# Reviewing a minibinder against a Listeria RHS repeat protein

Tyrosine is the signature residue of this site on the RHS repeat protein from Listeria. It recurs strand after strand, offering rings to lean against and hydroxyls for hydrogen bonds. The binder is a 65-residue minibinder. Every structure is computed, and every effect comes from comparing predicted interfaces, with nothing measured.

Target sequence: TYSYDKADQLLSETDPIGYKQSYKYNEYGDLIEESDNQQKKAIASYTYDKLGQQTTKKDIQGRITRYTYDDTQRMTQITYPNKLAVGYTYDKLDRVTTMRDVRGNDTKIQYDKVGNVTSMIDPGNQVYKYTYDKKGNMTKEIDPLAASTEYRYNKNDQVISIKDPTNAITKYQYDARNLLTSITDAKGHTT

Starting binder: MSRLLRIAKRLLKESENPAFRMPPRPGFPALLYQFREKIDGRDYKYTVIINENGEIDAIRQRLRR

Backbone model:
Amino acid sequence: TYSYDKADQLLSETDPIGYKQSYKYNEYGDLIEESDNQQKKAIASYTYDKLGQQTTKKDIQGRITRYTYDDTQRMTQITYPNKLAVGYTYDKLDRVTTMRDVRGNDTKIQYDKVGNVTSMIDPGNQVYKYTYDKKGNMTKEIDPLAASTEYRYNKNDQVISIKDPTNAITKYQYDARNLLTSITDAKGHTT
Amino acid sequence: MSRLLRIAKRLLKESENPAFRMPPRPGFPALLYQFREKIDGRDYKYTVIINENGEIDAIRQRLRR
């Protein structure tokens, strides 16, 4: 069963076994608390800034996770209850270009004009590169040692061959229902 | 599990937007997904975060405009 307030916001839901979850909202309609009938207290609670962006989550044990935003309402940092934090930076198209882990190590990401990931640089400065066909299927992956793996696809976007860095080719065949029917390795053995 | 997290997991599973797909890599989760959904007659923005261990967190914001 379900109940709602005058503004059609969900106030509670009860499943067939009698488990009930309940919800509270601030004057702007932002969810500020979740509770259930088993714990008899909040299982999560939330705060928001003046722009309506969620700034904290508090779990049932009182542990607080904090969310930080830039001037364009993009989340730039998550601070965990132990005070360790992860961070994000963005390009002009609001796509993440750097991820910083809790140890301060960065992974960097580059994109083509349509949004495919074309490179990643991990915290060890290992560079991975990727290319794509017009349908967005990855056609080539280049690892940090310049070893490449190439992928080919049928008209249904299913992989039909993988060429590894040694030029060994594995082939994949599908039936009329698009179910995989065989795999043939580079030596010609079929399974 | 909280309702917010249940909604976030559903949105991820139902997503067909290729702009959020990342090549699979050990230890490199899909980063941020943003969804705009009408739920209970209201427009919401969901931000779903997947950390390097595959753990999912979610933020919901009621659209004020």
């Amino acid at each position: 069963t379900y109940s709602y307030d005058k503004a059609d916001q969900l106030l509670s839901e009860t499943d067939p076994i009698g488990y009930k979850q309940s919800y509270k909202y601030n004057e702007y309609g932002d969810l500020i608390e979740e509770s259930d009938n088993q714990q008899k207290k909040a299982i999560a609670s939330y705060t928001y800034d003046k722009l309506g962006q969620q700034t904290t989550k508090k779990d049932i044990q009182g542990r607080i996770t904090r969310y930080t935003y830039d001037d364009t309402q993009r989340m730039t940092q998550i601070t965990y209850p132990n005070k360790l934090a992860v961070g994000y930076t963005y390009d002009k198209l609001d796509r993440v270009t750097t991820m910083r882990d809790v140890r301060g190590n960065d992974t960097k990401i580059q994109y083509d004009k349509v949004g495919n990931v074309t490179s990643m640089i991990d915290p060890g400065n290992q560079v991975y590169k990727y290319t794509y066909d017009k349908k967005g299927n990855m056609t080539k992956e280049i690892d940090p040692l310049a070893a490449s793996t190439e992928y080919r696809y049928n008209k249904n976007d299913q992989v039909i061959s993988i060429k590894d860095p040694t030029n060994a080719i594995t082939k994949y065949q599908y039936d009329a229902r698009n179910l995989l029917t065989s795999i043939t390795d580079a030596k010609g053995h079929t399974t | 599990m909280s309702r917010l997290l249940r909604i976030a997991k559903r949105l991820l599973k139902e997503s067909e937007n290729p702009a959020f797909r990342m090549p699979p890599r050990p230890g490199f989760p899909a980063l941020l997904y943003q969804f705009r959904e009408k739920i209970d007659g209201r427009d919401y923005k969901y931000t779903v975060i997947i950390n390097e261990n595959g753990e999912i967190d979610a933020i919901r914001q009621r659209l004020r405009r």

Each trial mutates the template, the best binder so far, which is initially the starting design. Mutations come in groups, so their individual effects are usually uncertain.

## Helix 1 and strand 3

Trial 1 combines R3F and D57P, and the predicted verdict is detrimental. In the template, R3 of helix 1 rests against target L10 and Y23, while D57 of strand 3 forms a salt bridge with target K57 and a hydrogen bond with Y67. Proline can make neither bond and fits strands poorly, a plausible cause, though the variant cannot be placed reliably.

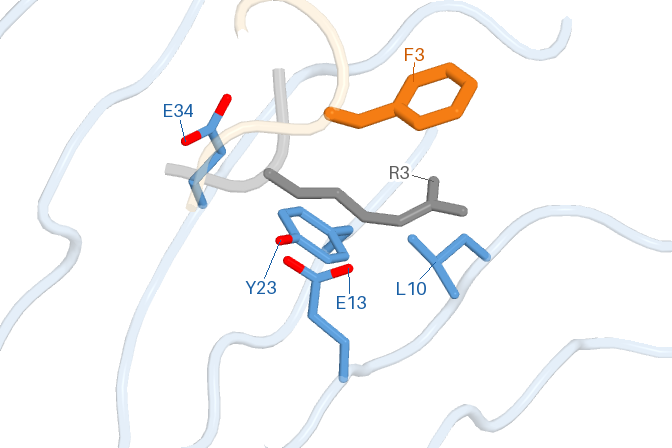
R3F beside target L10, E13, Y23 and E34, with the old side chain gray, the new one orange and target residues blue. The close-ups each come from a single predicted structure, whose polar contacts are dashed; the discussion ignores those that don't recur across predictions.

For trial 2, I59Y with R60L, predicted affinity declines. On strand 3, I59 lies against target Q54 and Y67, and the backbone of R60 hydrogen-bonds to that same Q54. Tyrosine may be too bulky here, but the variant's position is too uncertain to tell.

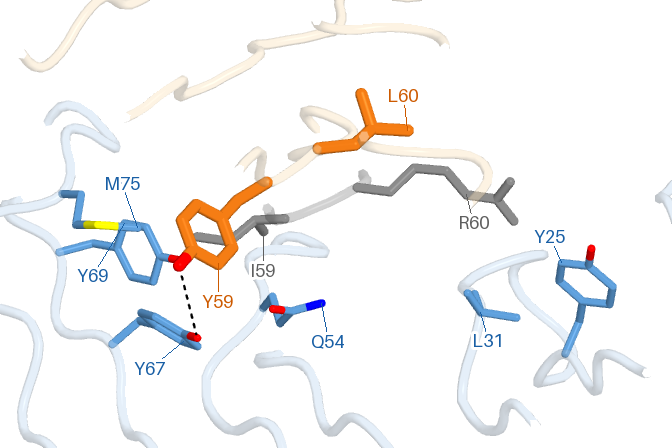
I59Y and R60L with target Y25, L31, Q54, Y67, Y69 and M75.

The L31I and Q61R variant of trial 3 is modelled to engage the target less strongly than the template. Binder L31, on strand 1, meets target M99, and Q61, on strand 3, meets target Q53. Earlier branching at 31 or added length and charge at 61 could disturb these fits; no dependable complex emerges to decide between them.

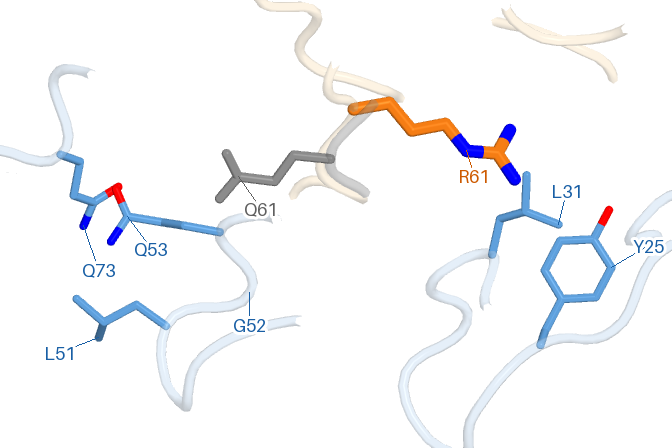
Q61R, laid onto the template's pose, with target L51, G52, Q53 and Q73.

In trial 4, R3T with A58Q weakens predicted binding. Threonine is less suited to a helix than R3 and may fall short of target L10 and Y23. A58, on strand 3, has no lasting contact to lose. The new binding mode is unresolved.

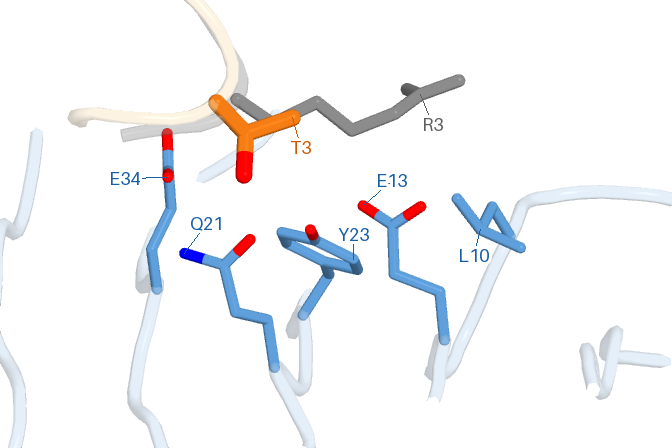
R3T, laid onto the template's pose, with target L10, E13, Y23 and E34.

According to the model, R3L with E16K increases binding in trial 5. L3 keeps the contact with target Y23 and the backbone hydrogen bond to E34, while loop position 16 makes no sustained contact before or after. Binder L4 gains target L31, and I59 gains target M75. Leucine may seat the helix better on this hydrophobic patch. Both mutations enter the template.

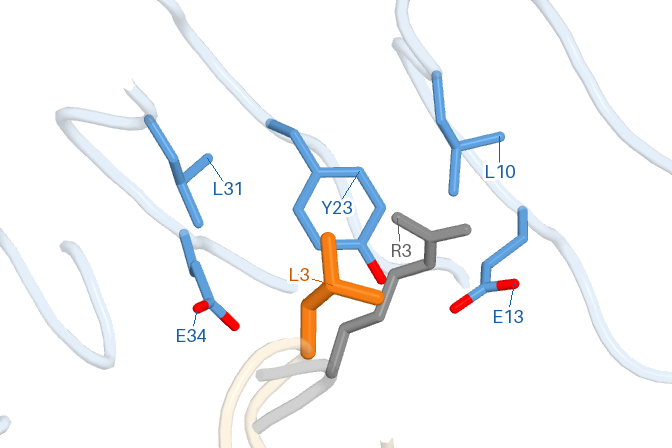
R3L with target L10, E13, Y23, L31 and E34.

## The long loop, the helix and the strands

If M22Q and Q34K are made, as in trial 6, the binder is expected to bind far worse. Loop residue M22 lies against target M99 and M120, whereas binder Q34, on strand 1, only grazes target Y90. A polar amide is probably a poor partner for methionines, although the model cannot settle on a complex.

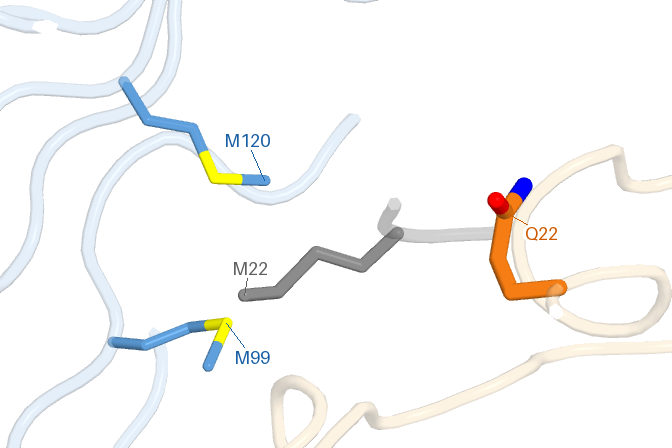
M22Q, laid onto the template's pose, with target M99 and M120.

Trial 7 pairs the reversion L3R with K45D, and the computed effect is detrimental. The binder adopts a different pose. Position 3 loses target Y23 and E34, and position 45, on strand 2, loses its hydrogen bond to the backbone of target Q73. Aspartate cannot donate to a carbonyl as lysine does, which may contribute.

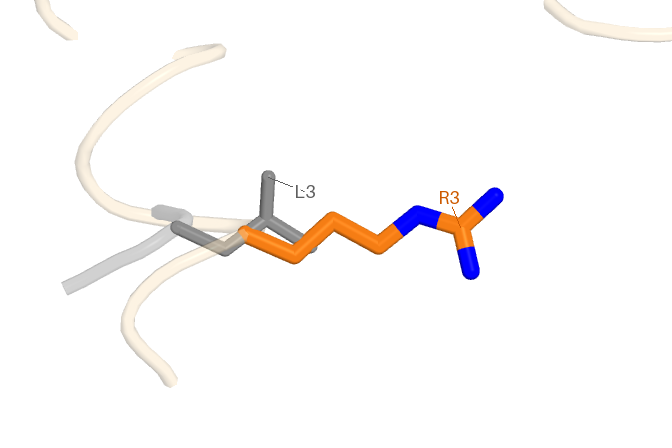
L3R, with the old binder laid onto the new pose and no target residue near enough to draw.

For trial 8, which makes L4S, Q34G and R60Q, predicted affinity falls steeply, and the binder finds no convincing placement. Serine gives up the hydrophobic bulk that L4 sets against target L31 and Y46. Binder Q34 has little contact, but glycine may loosen its strand. R60 bonds to target Q54 through its backbone, which glutamine could in principle do too.

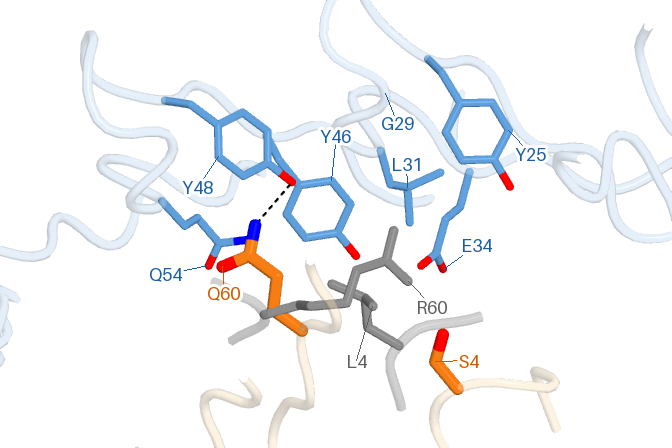
R60Q and L4S with target Y25, L31, E34, Y46 and Q54.

The Y44S and K45S variant of trial 9 is predicted to engage the target far less strongly. On strand 2, Y44 only brushes target G29, and K45 bonds to the backbone of target Q73. These modest contacts hardly explain so large a drop. The new pose is uncertain, and losing the ring may disturb the binder's own fold.

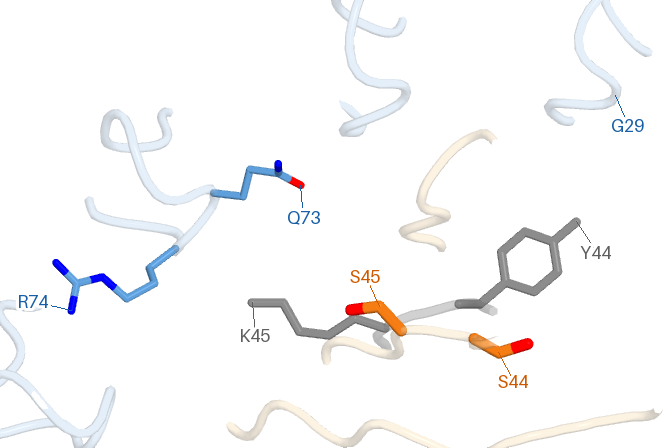
K45S and Y44S with target G29, Q73 and R74.

## Strands 2 and 3 and the flanking loops

In trial 10, T47R with I59V greatly strengthens predicted binding. On strand 2, T47 touches only target M75; R47 keeps it, adds Y69 and hydrogen-bonds to the backbone of Q73, a bond K45 gives up. Arginine plausibly suits this spot by pairing a long nonpolar stem with a donor tip. V59 retains target Q54, Y67 and M75. Binder A30 gains target V86 and Y88, while R62 loses its bonds to target D30 and G52. This variant becomes the template.

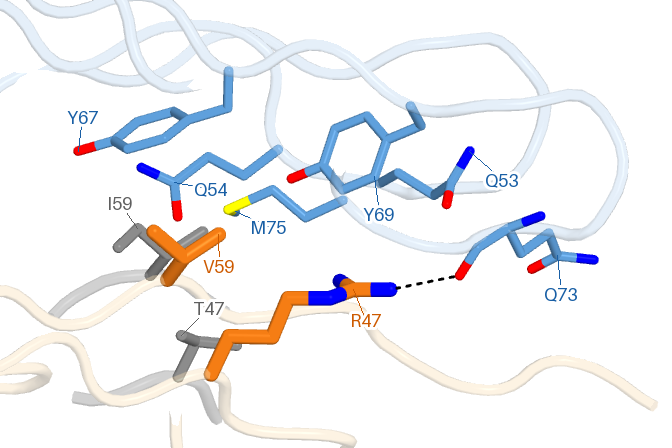
I59V and T47R with target Q54, Y67, Y69, Q73 and M75.

According to the model, L3A with P18A decreases binding in trial 11. Where L3 sits against target Y23, alanine only skims it, suggesting that the helix needs more bulk. Loop position 18 newly reaches target Y132, and P29 gains M99. However, binder L4, F28 and A30 lose their packing against target L31, T107 and Y88, respectively.

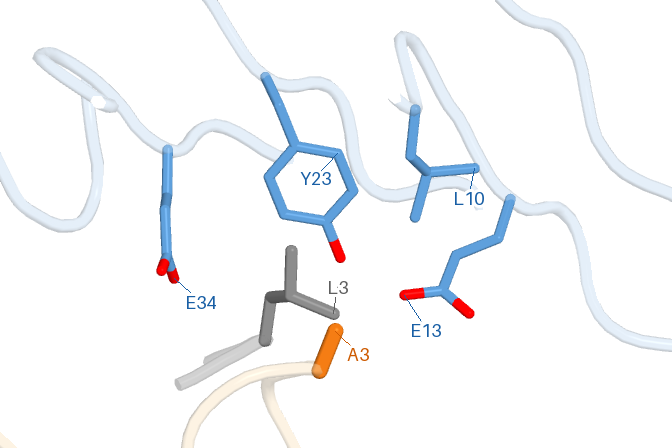
L3A with target L10, E13, Y23 and E34.

If L4M and Q61F are made, as in trial 12, predicted binding is far worse, with no trustworthy pose. Q61 in this template hydrogen-bonds to target Q73 and the backbone of L51, which a phenyl ring cannot do. Methionine stays hydrophobic but may fit target L31 and Y46 less snugly than L4.

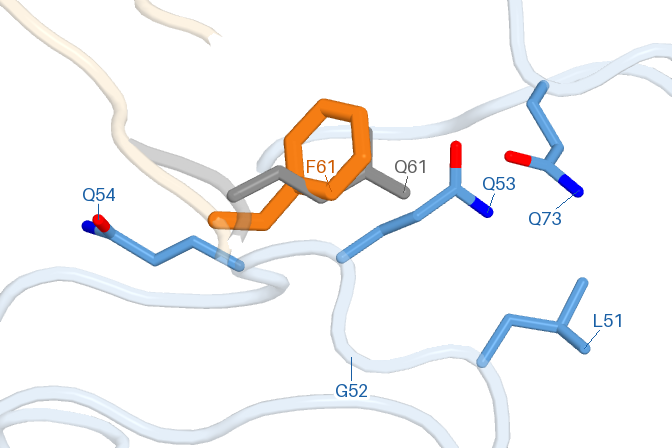
Q61F with target L51, G52, Q53, Q54 and Q73.

Trial 13 joins L3R to R62M, and the predicted verdict is strongly detrimental. The leucine against target Y23 is replaced, and strand 3 loses the side chain that hydrogen-bonds to the backbone of target Y28. The complex is too poorly defined to apportion the loss.

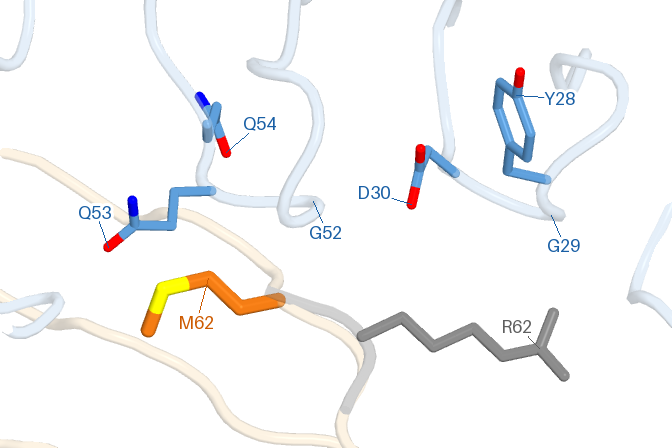
R62M, laid onto the template's pose, with target Y28, G29, D30 and G52.

For trial 14, A30L with Q61H, computed affinity declines. Leucine at loop position 30 still touches target V86 and Y88 but lacks alanine's backbone hydrogen bond to Y88. H61 keeps target L51, G52 and Q53 but drops the bond to Q73. These losses seem to outweigh new contacts from binder G27 to target T107 and from R42 to target A7.

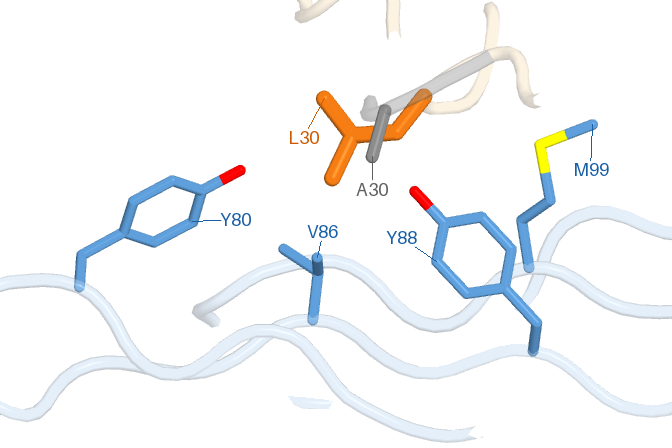
A30L with target Y80, V86, Y88 and M99.

## The termini and the loop by target D8

The S2T, D40R and R64K variant of trial 15 is predicted to engage the target more strongly than the template. T2 rests against target E34, which serine only grazes. D40 makes glancing contact with target Y4 and D8; R40 lies against Y4 and forms a salt bridge with D8, plausibly turning repulsion into attraction. K64 gives up arginine's bonds to target D30 and L51. Elsewhere, F20 gains target I109 and V117, and R21 bonds to target N116. All three mutations are carried forward.

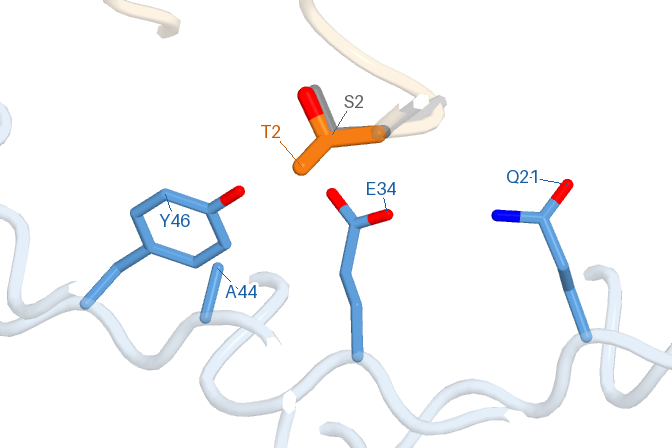
S2T with target Q21, E34, A44 and Y46.

## Strand 1 and its surroundings

In trial 16, K16L with L32E sharply weakens predicted binding. K16 has only a faint contact with target D157, and leucine has no lasting one. On strand 1, L32 lies against target Y88, whereas glutamate merely brushes target M75 and Y90. Charge probably suits this nonpolar surface poorly. The pose shifts, and F20 and R21 lose their recent gains.

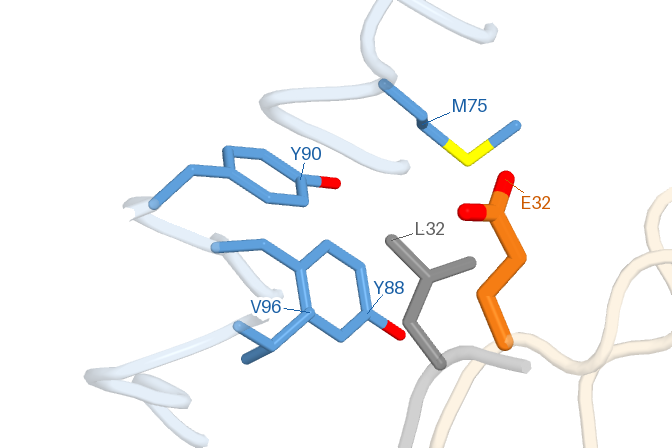
L32E with target M75, Y88, Y90 and V96.

According to the model, L31M with V59Q greatly decreases binding in trial 17. M31 keeps target M99 and adds M120. Q59 keeps target Q54 and bonds to Y69 but leaves Y67 and M75, so lost hydrophobic packing is a likely cost. Binder P29 and L32 gain target T107 and M75, while the same F20 and R21 contacts disappear again.

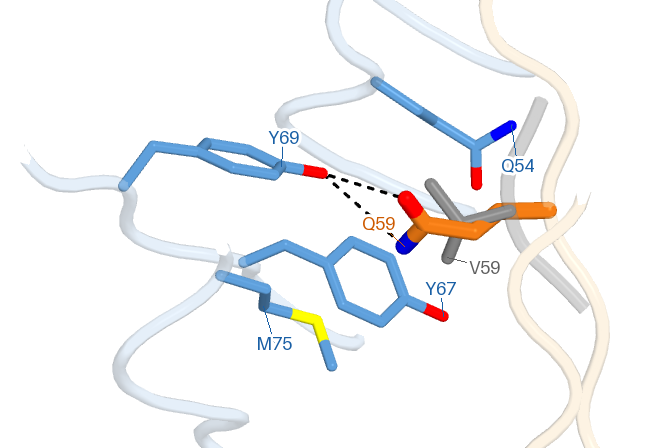
V59Q with target Q54, Y67, Y69 and M75.

If A30G and R60K are made, as in trial 18, the binder is expected to bind far worse. G30 loses target V86 and Y88 and only skims M99. K60 retains backbone bonding to target Q54, which points suspicion at the glycine and its flexibility. Binder L4, R6 and F20 also lose target L31, Y23 and I109, respectively.

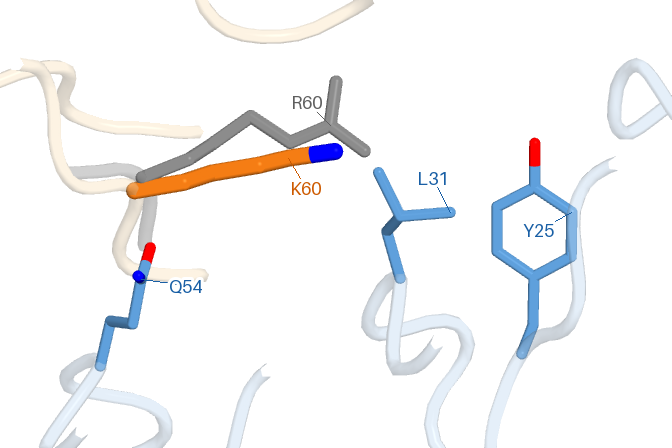
R60K with target Y25, L31 and Q54.

## The interface as a whole

The best design is the template from trial 15, carrying S2T, R3L, E16K, D40R, T47R, I59V and R64K. Its interface is modelled with confidence, and its predicted binding is far better than the starting design's.

Final binder: MTLLLRIAKRLLKESKNPAFRMPPRPGFPALLYQFREKIRGRDYKYRVIINENGEIDAVRQRLKR

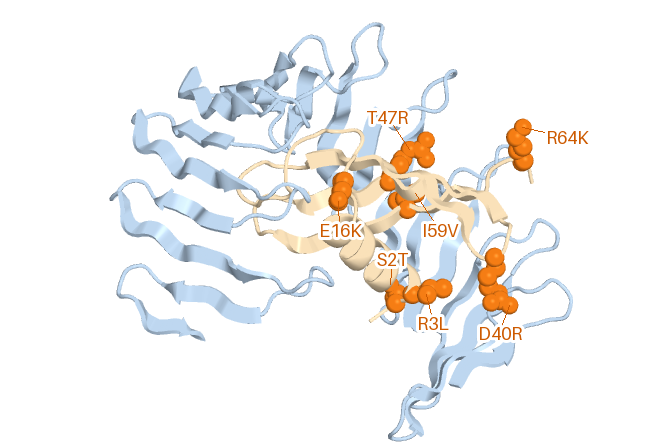
The final complex, with the target pale blue, the binder pale orange and side chains that differ from the start as orange spheres.

The predictions favor hydrophobic side chains of the right size across the target's strands. Leucines at binder positions 3 and 4 cover target L10, Y23, L31 and Y46. In the long loop, F20, M22 and F28 gather around target M120. Alanine at 30 fits against target V86 and Y88, leucines at 31 and 32 meet target M99 and Y88, and valine at 59 sits against target Y67 and M75.

They also favor specific polar partners: arginine at 40 for target D8, arginine at 47 and glutamine at 61 for target Q73, aspartate at 57 for target K57, and arginine at 62 for the backbone of target Y28. Binder R6, R25 and R65 form salt bridges with target E13, E141 and D30, though no trial tests them.

Since no mutation is tried alone, the cautions are inferences. The predictions argue against polar or charged replacements at 4, 22, 32 and 59, aromatic rings at 59 or 61, proline at 57, and either shrinking or enlarging the alanine at 30.